How does a small helical protein hold on to a surface where oily and polar side chains lie side by side? That is the problem posed by this site on an alcohol dehydrogenase-like C-terminal domain-containing protein from Pentapetalae, where a binder must cover aromatic and aliphatic groups while making room for charged neighbours. Every structure and every change in binding described here is a computer model's prediction, not an experimental observation.

The target sequence: MPGLTAYVGFFEICPPKTGEHAHVFVSAASGAVGQLVGQFAKFMGCHVVGSVGSREKVELLKNRLGFDGAFNYKEEPDLNAALKRFFPEGIDIYFENVGGKLLDAVLQNMRVNGRIAVSGLLSQYNLEQPDGIQNLMYLVFIRRIRMQGFVVFDYCSIYPKFLGMVLPYL

The starting binder, 66 residues long: SPENFSPEELKKRVRILLAMFNSHGYKIQPKYAKVMQKILDDDDFNFDDYDDEEYRSVRLMLVFIV

Co-folded model of the target and the binder:
């Protein structure tokens, strides 16, 4: 399941453009899906930064998994400032696994034509008060941001293809 | 996830990963592609012989891709 979710999210929902050195941000980046998305992006030569919930996981991403940057969101008093520090030129692709306050900070830091993939797990979180949402439509409009949610089971057209790729090797 | 795949299982998973990238027309950065090719070419390949970042990244991909 994590493999198919990461495959769909990265290759079907928000792929980098051919030849693009995309600036990719992944929330919950030490989870199974997040790690795979990060590796797909790294394999393609993207600049990859992840957020996690502990210092140990920050070290995992940076020192073991080759992320270009990582931060513990719990230790950042200002998520917008943190994202500006790791993405001084802005974010091209955001893989959203968590929801909440982080999305507002990401929107503030997205480049023109930015893309956001929203995992189907978002429905399991209680969203925090969205004080920044009143700027959401303006930022989406002025920066031509694409935001797309997905549930992996809706991709039935690629499931036979994905299964065909893995079955001969099982 | 099993950590100790046989060389034959590793080759199968490498072929799946290559098919994913090739079906979308994406090129893999050379340092990862070289690791994947080494796995395909070596019937005695063992990740435990390596500690460089590219080997850890390929190992993680092959563990979770299926």

The binder's first helix lies against the target's Y7, F11, M165, V166 and Y169. A loop and the second helix meet the target around F43, and the third helix runs along target residues 32 to 43. Each candidate mutates the binder and is compared with the parent sequence, the best design so far.

The first candidate, L60V, ranks higher than the starting design. In the third helix, leucine touches the target's Q35, Q39 and L65, whereas valine here keeps only Q39. Lost contacts do not explain a gain, though a shorter side chain may fit more easily beside the two glutamines. V60 enters the parent sequence.

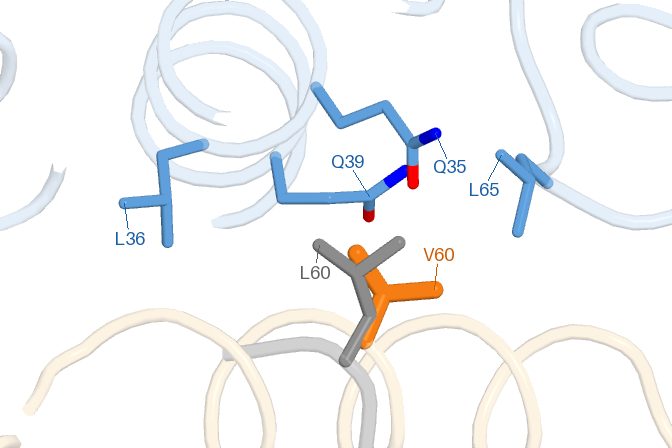
L60V beside target Q35, L36, Q39 and L65, with the old side chain gray, the new one orange and target residues blue. Here and below, any dashes link polar atoms that lie close in one sampled model; the discussion ignores those that don't recur across predictions.

A19R with E53R is predicted to weaken binding. In the first helix, R19 adds a hydrogen bond to the backbone of target G164 where alanine has no steady contact. In the third, R53 touches target G66 just as glutamate does. Reversing that charge near the target's K42 and R64 may be costly, but the two mutations cannot be separated, and neither is kept.

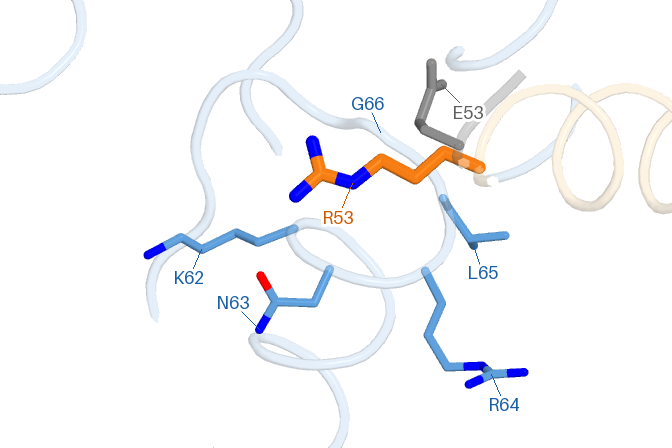
E53R with the target stretch from K62 to G66.

R15I comes out behind in the prediction. Both side chains rest against the target's Y169, so the contacts offer little explanation. Arginine may suit this spot because it can lay its flat, charged end over an aromatic ring, which isoleucine cannot. R15 stays.

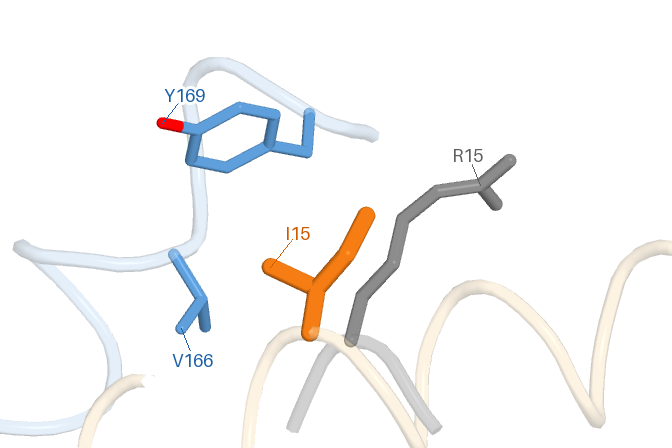
R15I near target V166 and Y169.

Combining H24Y and R56M gives a candidate that is inferior by the score. At the end of the first helix, tyrosine trades histidine's hydrogen bond to target Y7 for one to E12. M56 escapes arginine's like-charge proximity to target R64 and touches L65, but loses the hydrogen bond to the R64 backbone. Either lost bond could matter, and the parent sequence stands.

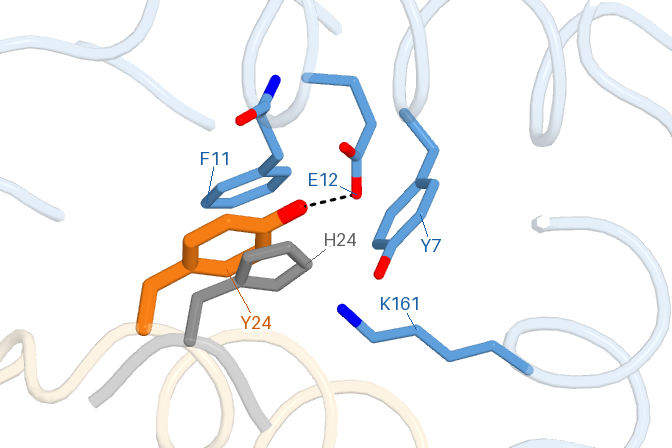
H24Y among target Y7, F11, E12 and K161.

The pair R56W and F64V ranks lower. Tryptophan still leans on target R64 but gives up the backbone hydrogen bond, while V64 keeps phenylalanine's partners, target A32 and L36. Elsewhere, binder M20 gains target F40 and binder V60 loses Q39. Both replacements of R56 so far remove the same bond, which suggests it is useful, though neither comes alone. These mutations are dropped.

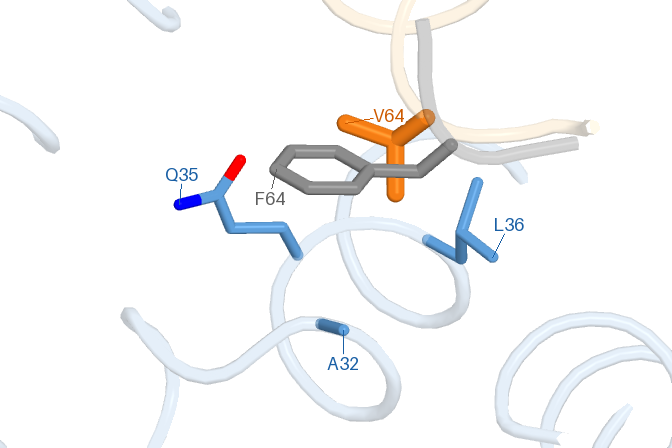
F64V facing target A32, Q35 and L36.

Together, L17V, F64N and V66L are predicted to strengthen binding. Position 17 stays peripheral, grazing target F43 instead of F40. N64 keeps target L36 but loses A32, and binder I65 now reaches L36 too. At the binder's tail, leucine settles against target V166, which valine only brushes. That added nonpolar contact is a plausible source of the gain, but no mutation is isolated. All three are carried forward.

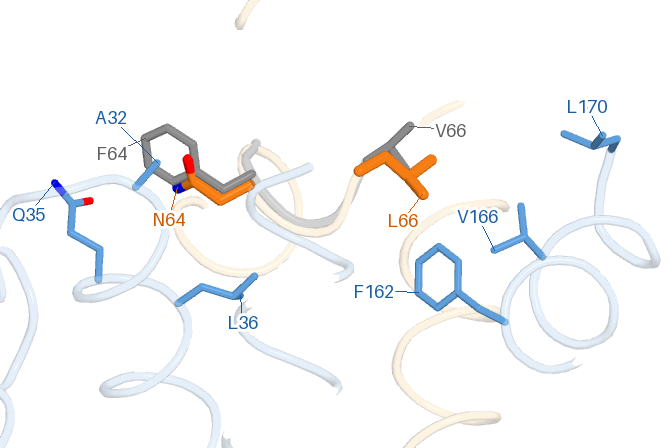
F64N and V66L with target A32, Q35, L36, F162, V166 and L170.

M20I leaves the ranking about the same. Methionine reaches from the first helix to target Y7, F162 and M165, while isoleucine touches Y7 and F11. A backbone hydrogen bond also appears between binder N64 and target G3. The aromatic patch seems to accept either nonpolar shape, and the parent sequence keeps M20.

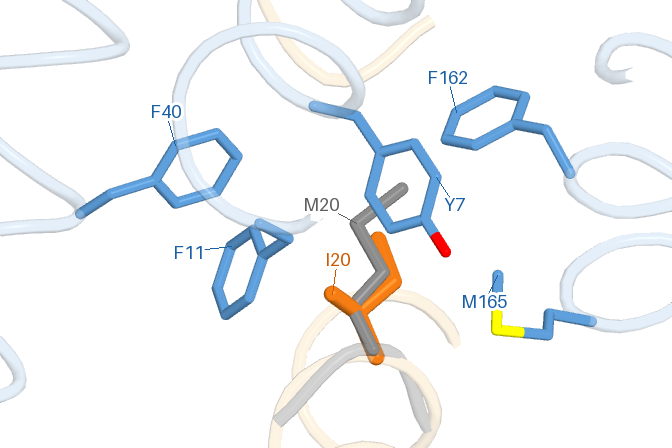
M20I amid target Y7, F11, F40, F162 and M165.

With I16E and L66E, the candidate comes out behind in the prediction. E16 loses isoleucine's hold on target V166 and Y169, E66 leaves V166 to skim the target's first residues, and binder R15 loses Y169. A new salt bridge from binder D51 to target R64 and the N64 backbone bond to target G3 do not compensate. Carboxylates probably prefer water to this oily surface, and neither is retained.

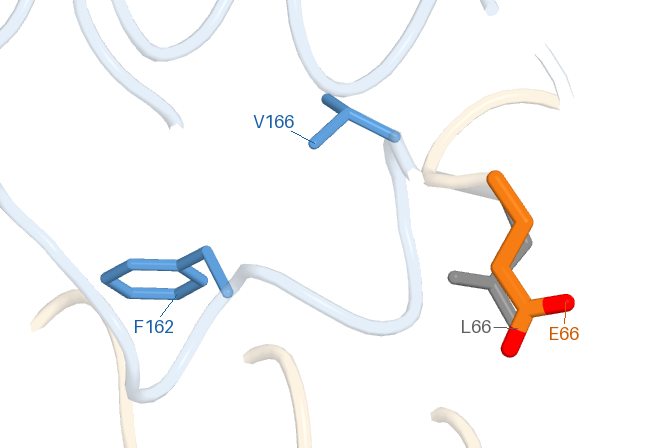
L66E near target F162 and V166.

H24Y paired with Y32V is inferior by the score. Y24 again swaps the hydrogen bond to target Y7 for one to E12. In the second helix, V32 keeps target F43 but no longer reaches K42. Other contacts shift both ways, including the loss of binder Y26's hydrogen bond to the backbone of target P16. Two setbacks cast suspicion on Y24 without isolating it, and the parent sequence is unchanged.

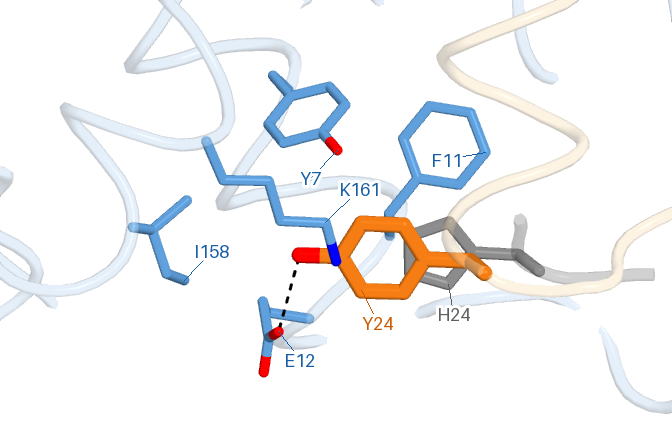
H24Y with target Y7, F11, E12, I158 and K161.

S57T is predicted to weaken binding. Serine, in the third helix, hydrogen-bonds to target Q39; threonine loses that bond and touches F43 instead, while binder E53 slips off target G66. Threonine still has a hydroxyl, so its extra methyl probably disturbs the geometry the bond needs. S57 remains.

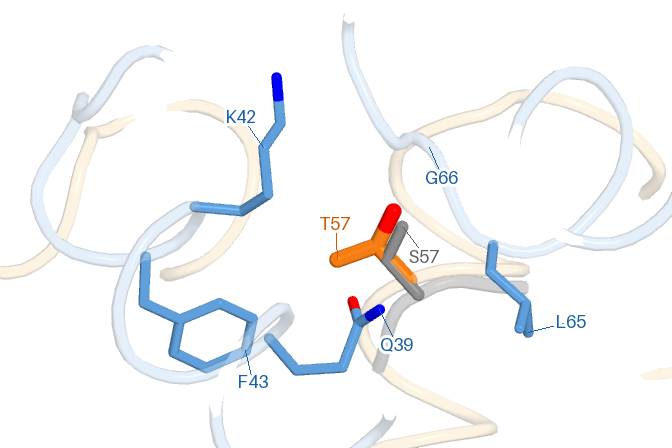
S57T beside target Q39, K42, F43, L65 and G66.

S57Q with M61E ranks far lower. The model cannot place this binder with confidence, so its new contacts are unknown. In the parent sequence, S57 bonds to target Q39 and M61 nestles among L36, Q39, F40 and F43. Burying a charge there while enlarging the serine could plausibly disrupt the whole third helix's fit. Both mutations are discarded.

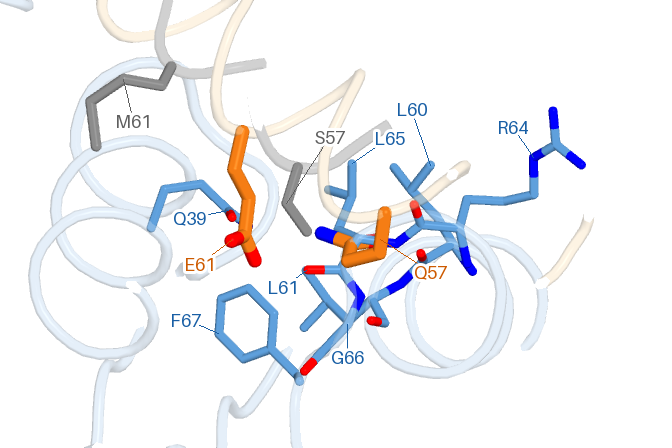
M61E and S57Q, laid onto the earlier design's pose, near target Q39, R64, L65, G66 and F67.

M20E comes out far behind in the prediction. Glutamate keeps only target Y7, losing F162 and M165. Since isoleucine also loses those two at no clear cost, the likelier problem is a charge in a nonpolar pocket, stripped of water with nothing to pair with. M20 stays.

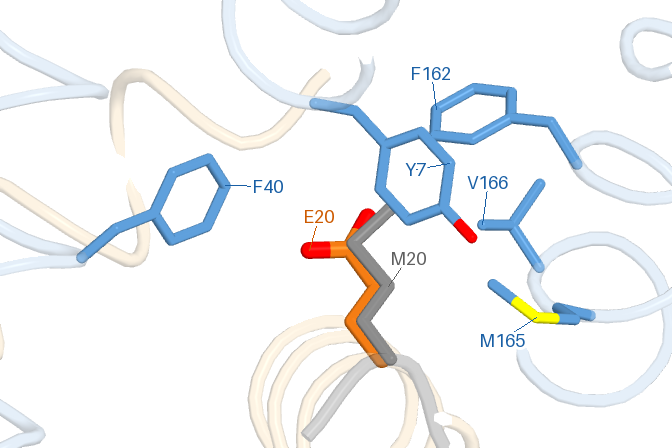
M20E among target Y7, F40, F162, M165 and V166.

The combination of I28W, S57N and N64Y is far inferior by the score. W28, in the loop, still touches target F43, but its binder neighbours Y26 and Q29 lose the P16 backbone bond and the M44 contact, respectively. N57 touches target Q39 without serine's hydrogen bond, while Y64 extends from target L36 to A32 and Q35. Loop crowding and the lost bond to Q39 are both plausible causes. The set is not adopted.

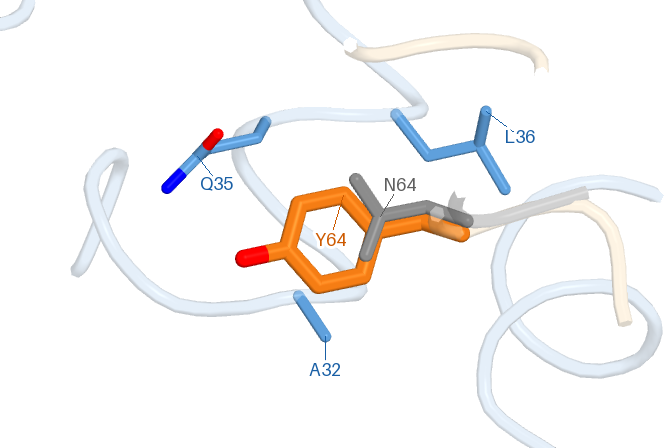
N64Y against target A32, Q35 and L36.

M61V with N64Y ranks higher. V61 gives up target F40 but keeps L36, Q39 and F43, and Y64 covers A32 as well as L36. Binder M20 gains target F11, while binder Y26 loses its P16 bond and I65 loses L36. A compact residue at 61 may complement a ring at 64, though the credit cannot be divided. This also suggests that Y64 alone does not explain the previous candidate's drop. Both mutations join the parent sequence.

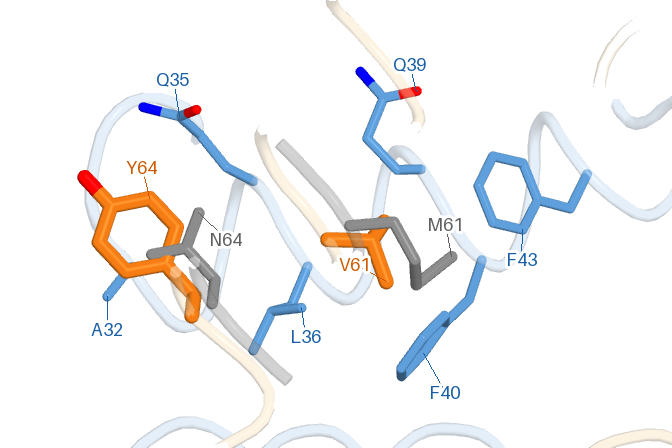
M61V and N64Y with target A32, Q35, L36, Q39, F40 and F43.

Y64F is roughly level by the score. Both rings lie on target A32 and L36, so the hydroxyl appears to add little. Y64 is retained.

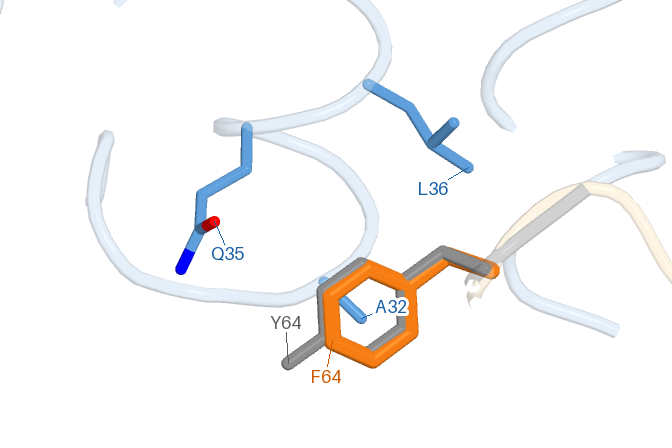
Y64F beside target A32, Q35 and L36.

I16V makes no clear difference to predicted binding. Valine preserves the contacts with target V166 and Y169 that glutamate loses, suggesting that nonpolar character matters more here than one extra carbon. The parent sequence keeps I16.

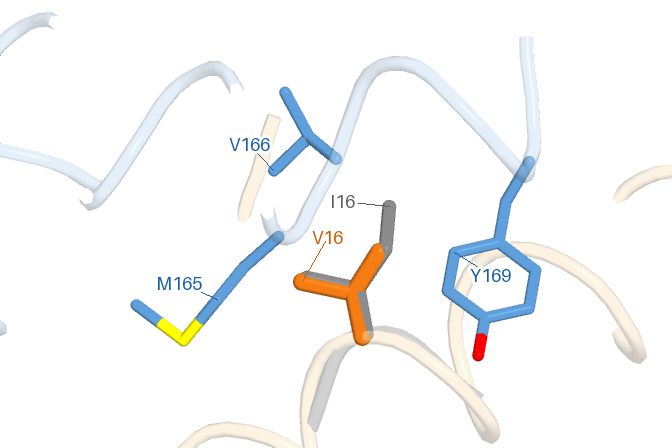
I16V near target M165, V166 and Y169.

I28L with Y32R is predicted to weaken binding. L28 still touches target F43, and R32 keeps K42 and F43. However, binder Q29 loses target M44 and G45, and binder S57 loses a hydrogen bond to the backbone of target L65. A reshaped loop or a positive charge beside target K42 could be responsible. Neither mutation is kept.

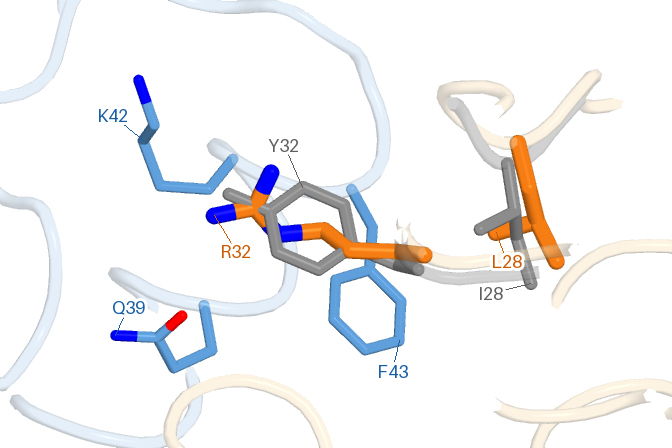
Y32R and I28L with target Q39, K42 and F43.

The best design overall carries L17V, L60V, M61V, F64Y and V66L. It ranks far higher than the start, and its interface is predicted with confidence.

Its sequence: SPENFSPEELKKRVRIVLAMFNSHGYKIQPKYAKVMQKILDDDDFNFDDYDDEEYRSVRVVLVYIL

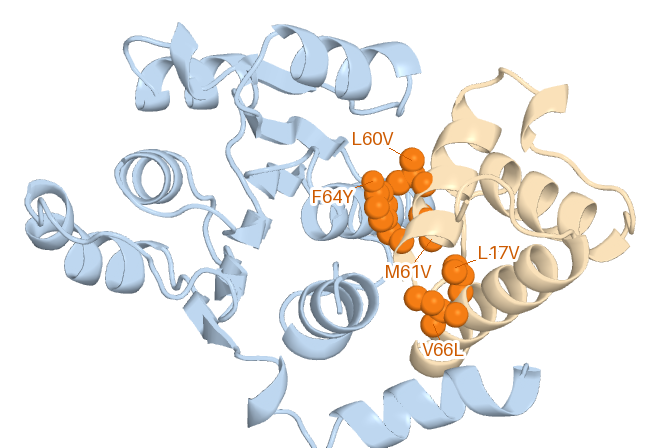
The final complex, with the target pale blue, the binder pale orange and side chains that differ from the start as orange spheres.

The predictions favor a largely nonpolar interface with a few well-placed polar groups. Binder position 20 needs a nonpolar side chain, methionine or isoleucine, against target Y7 and its neighbours. Isoleucine or valine at 16 and leucine at 66 cover target V166, and arginine beats isoleucine at 15, beside target Y169. Binder F21, Y26, I28, Q29 and Y32 surround target F43 and M44, although none is tested alone.

On the third helix, the model prefers valine at 60 and, as a pair, valine at 61 with an aromatic ring at 64 over target A32 and L36. Serine at 57 appears to provide the small hydroxyl that suits target Q39, while H24 and R56 are worth keeping for their hydrogen bonds, on less direct evidence. Avoid charge at 20 above all, and probably at 16, 61 and 66, along with anything larger than serine at 57 and added positive charge near target K42.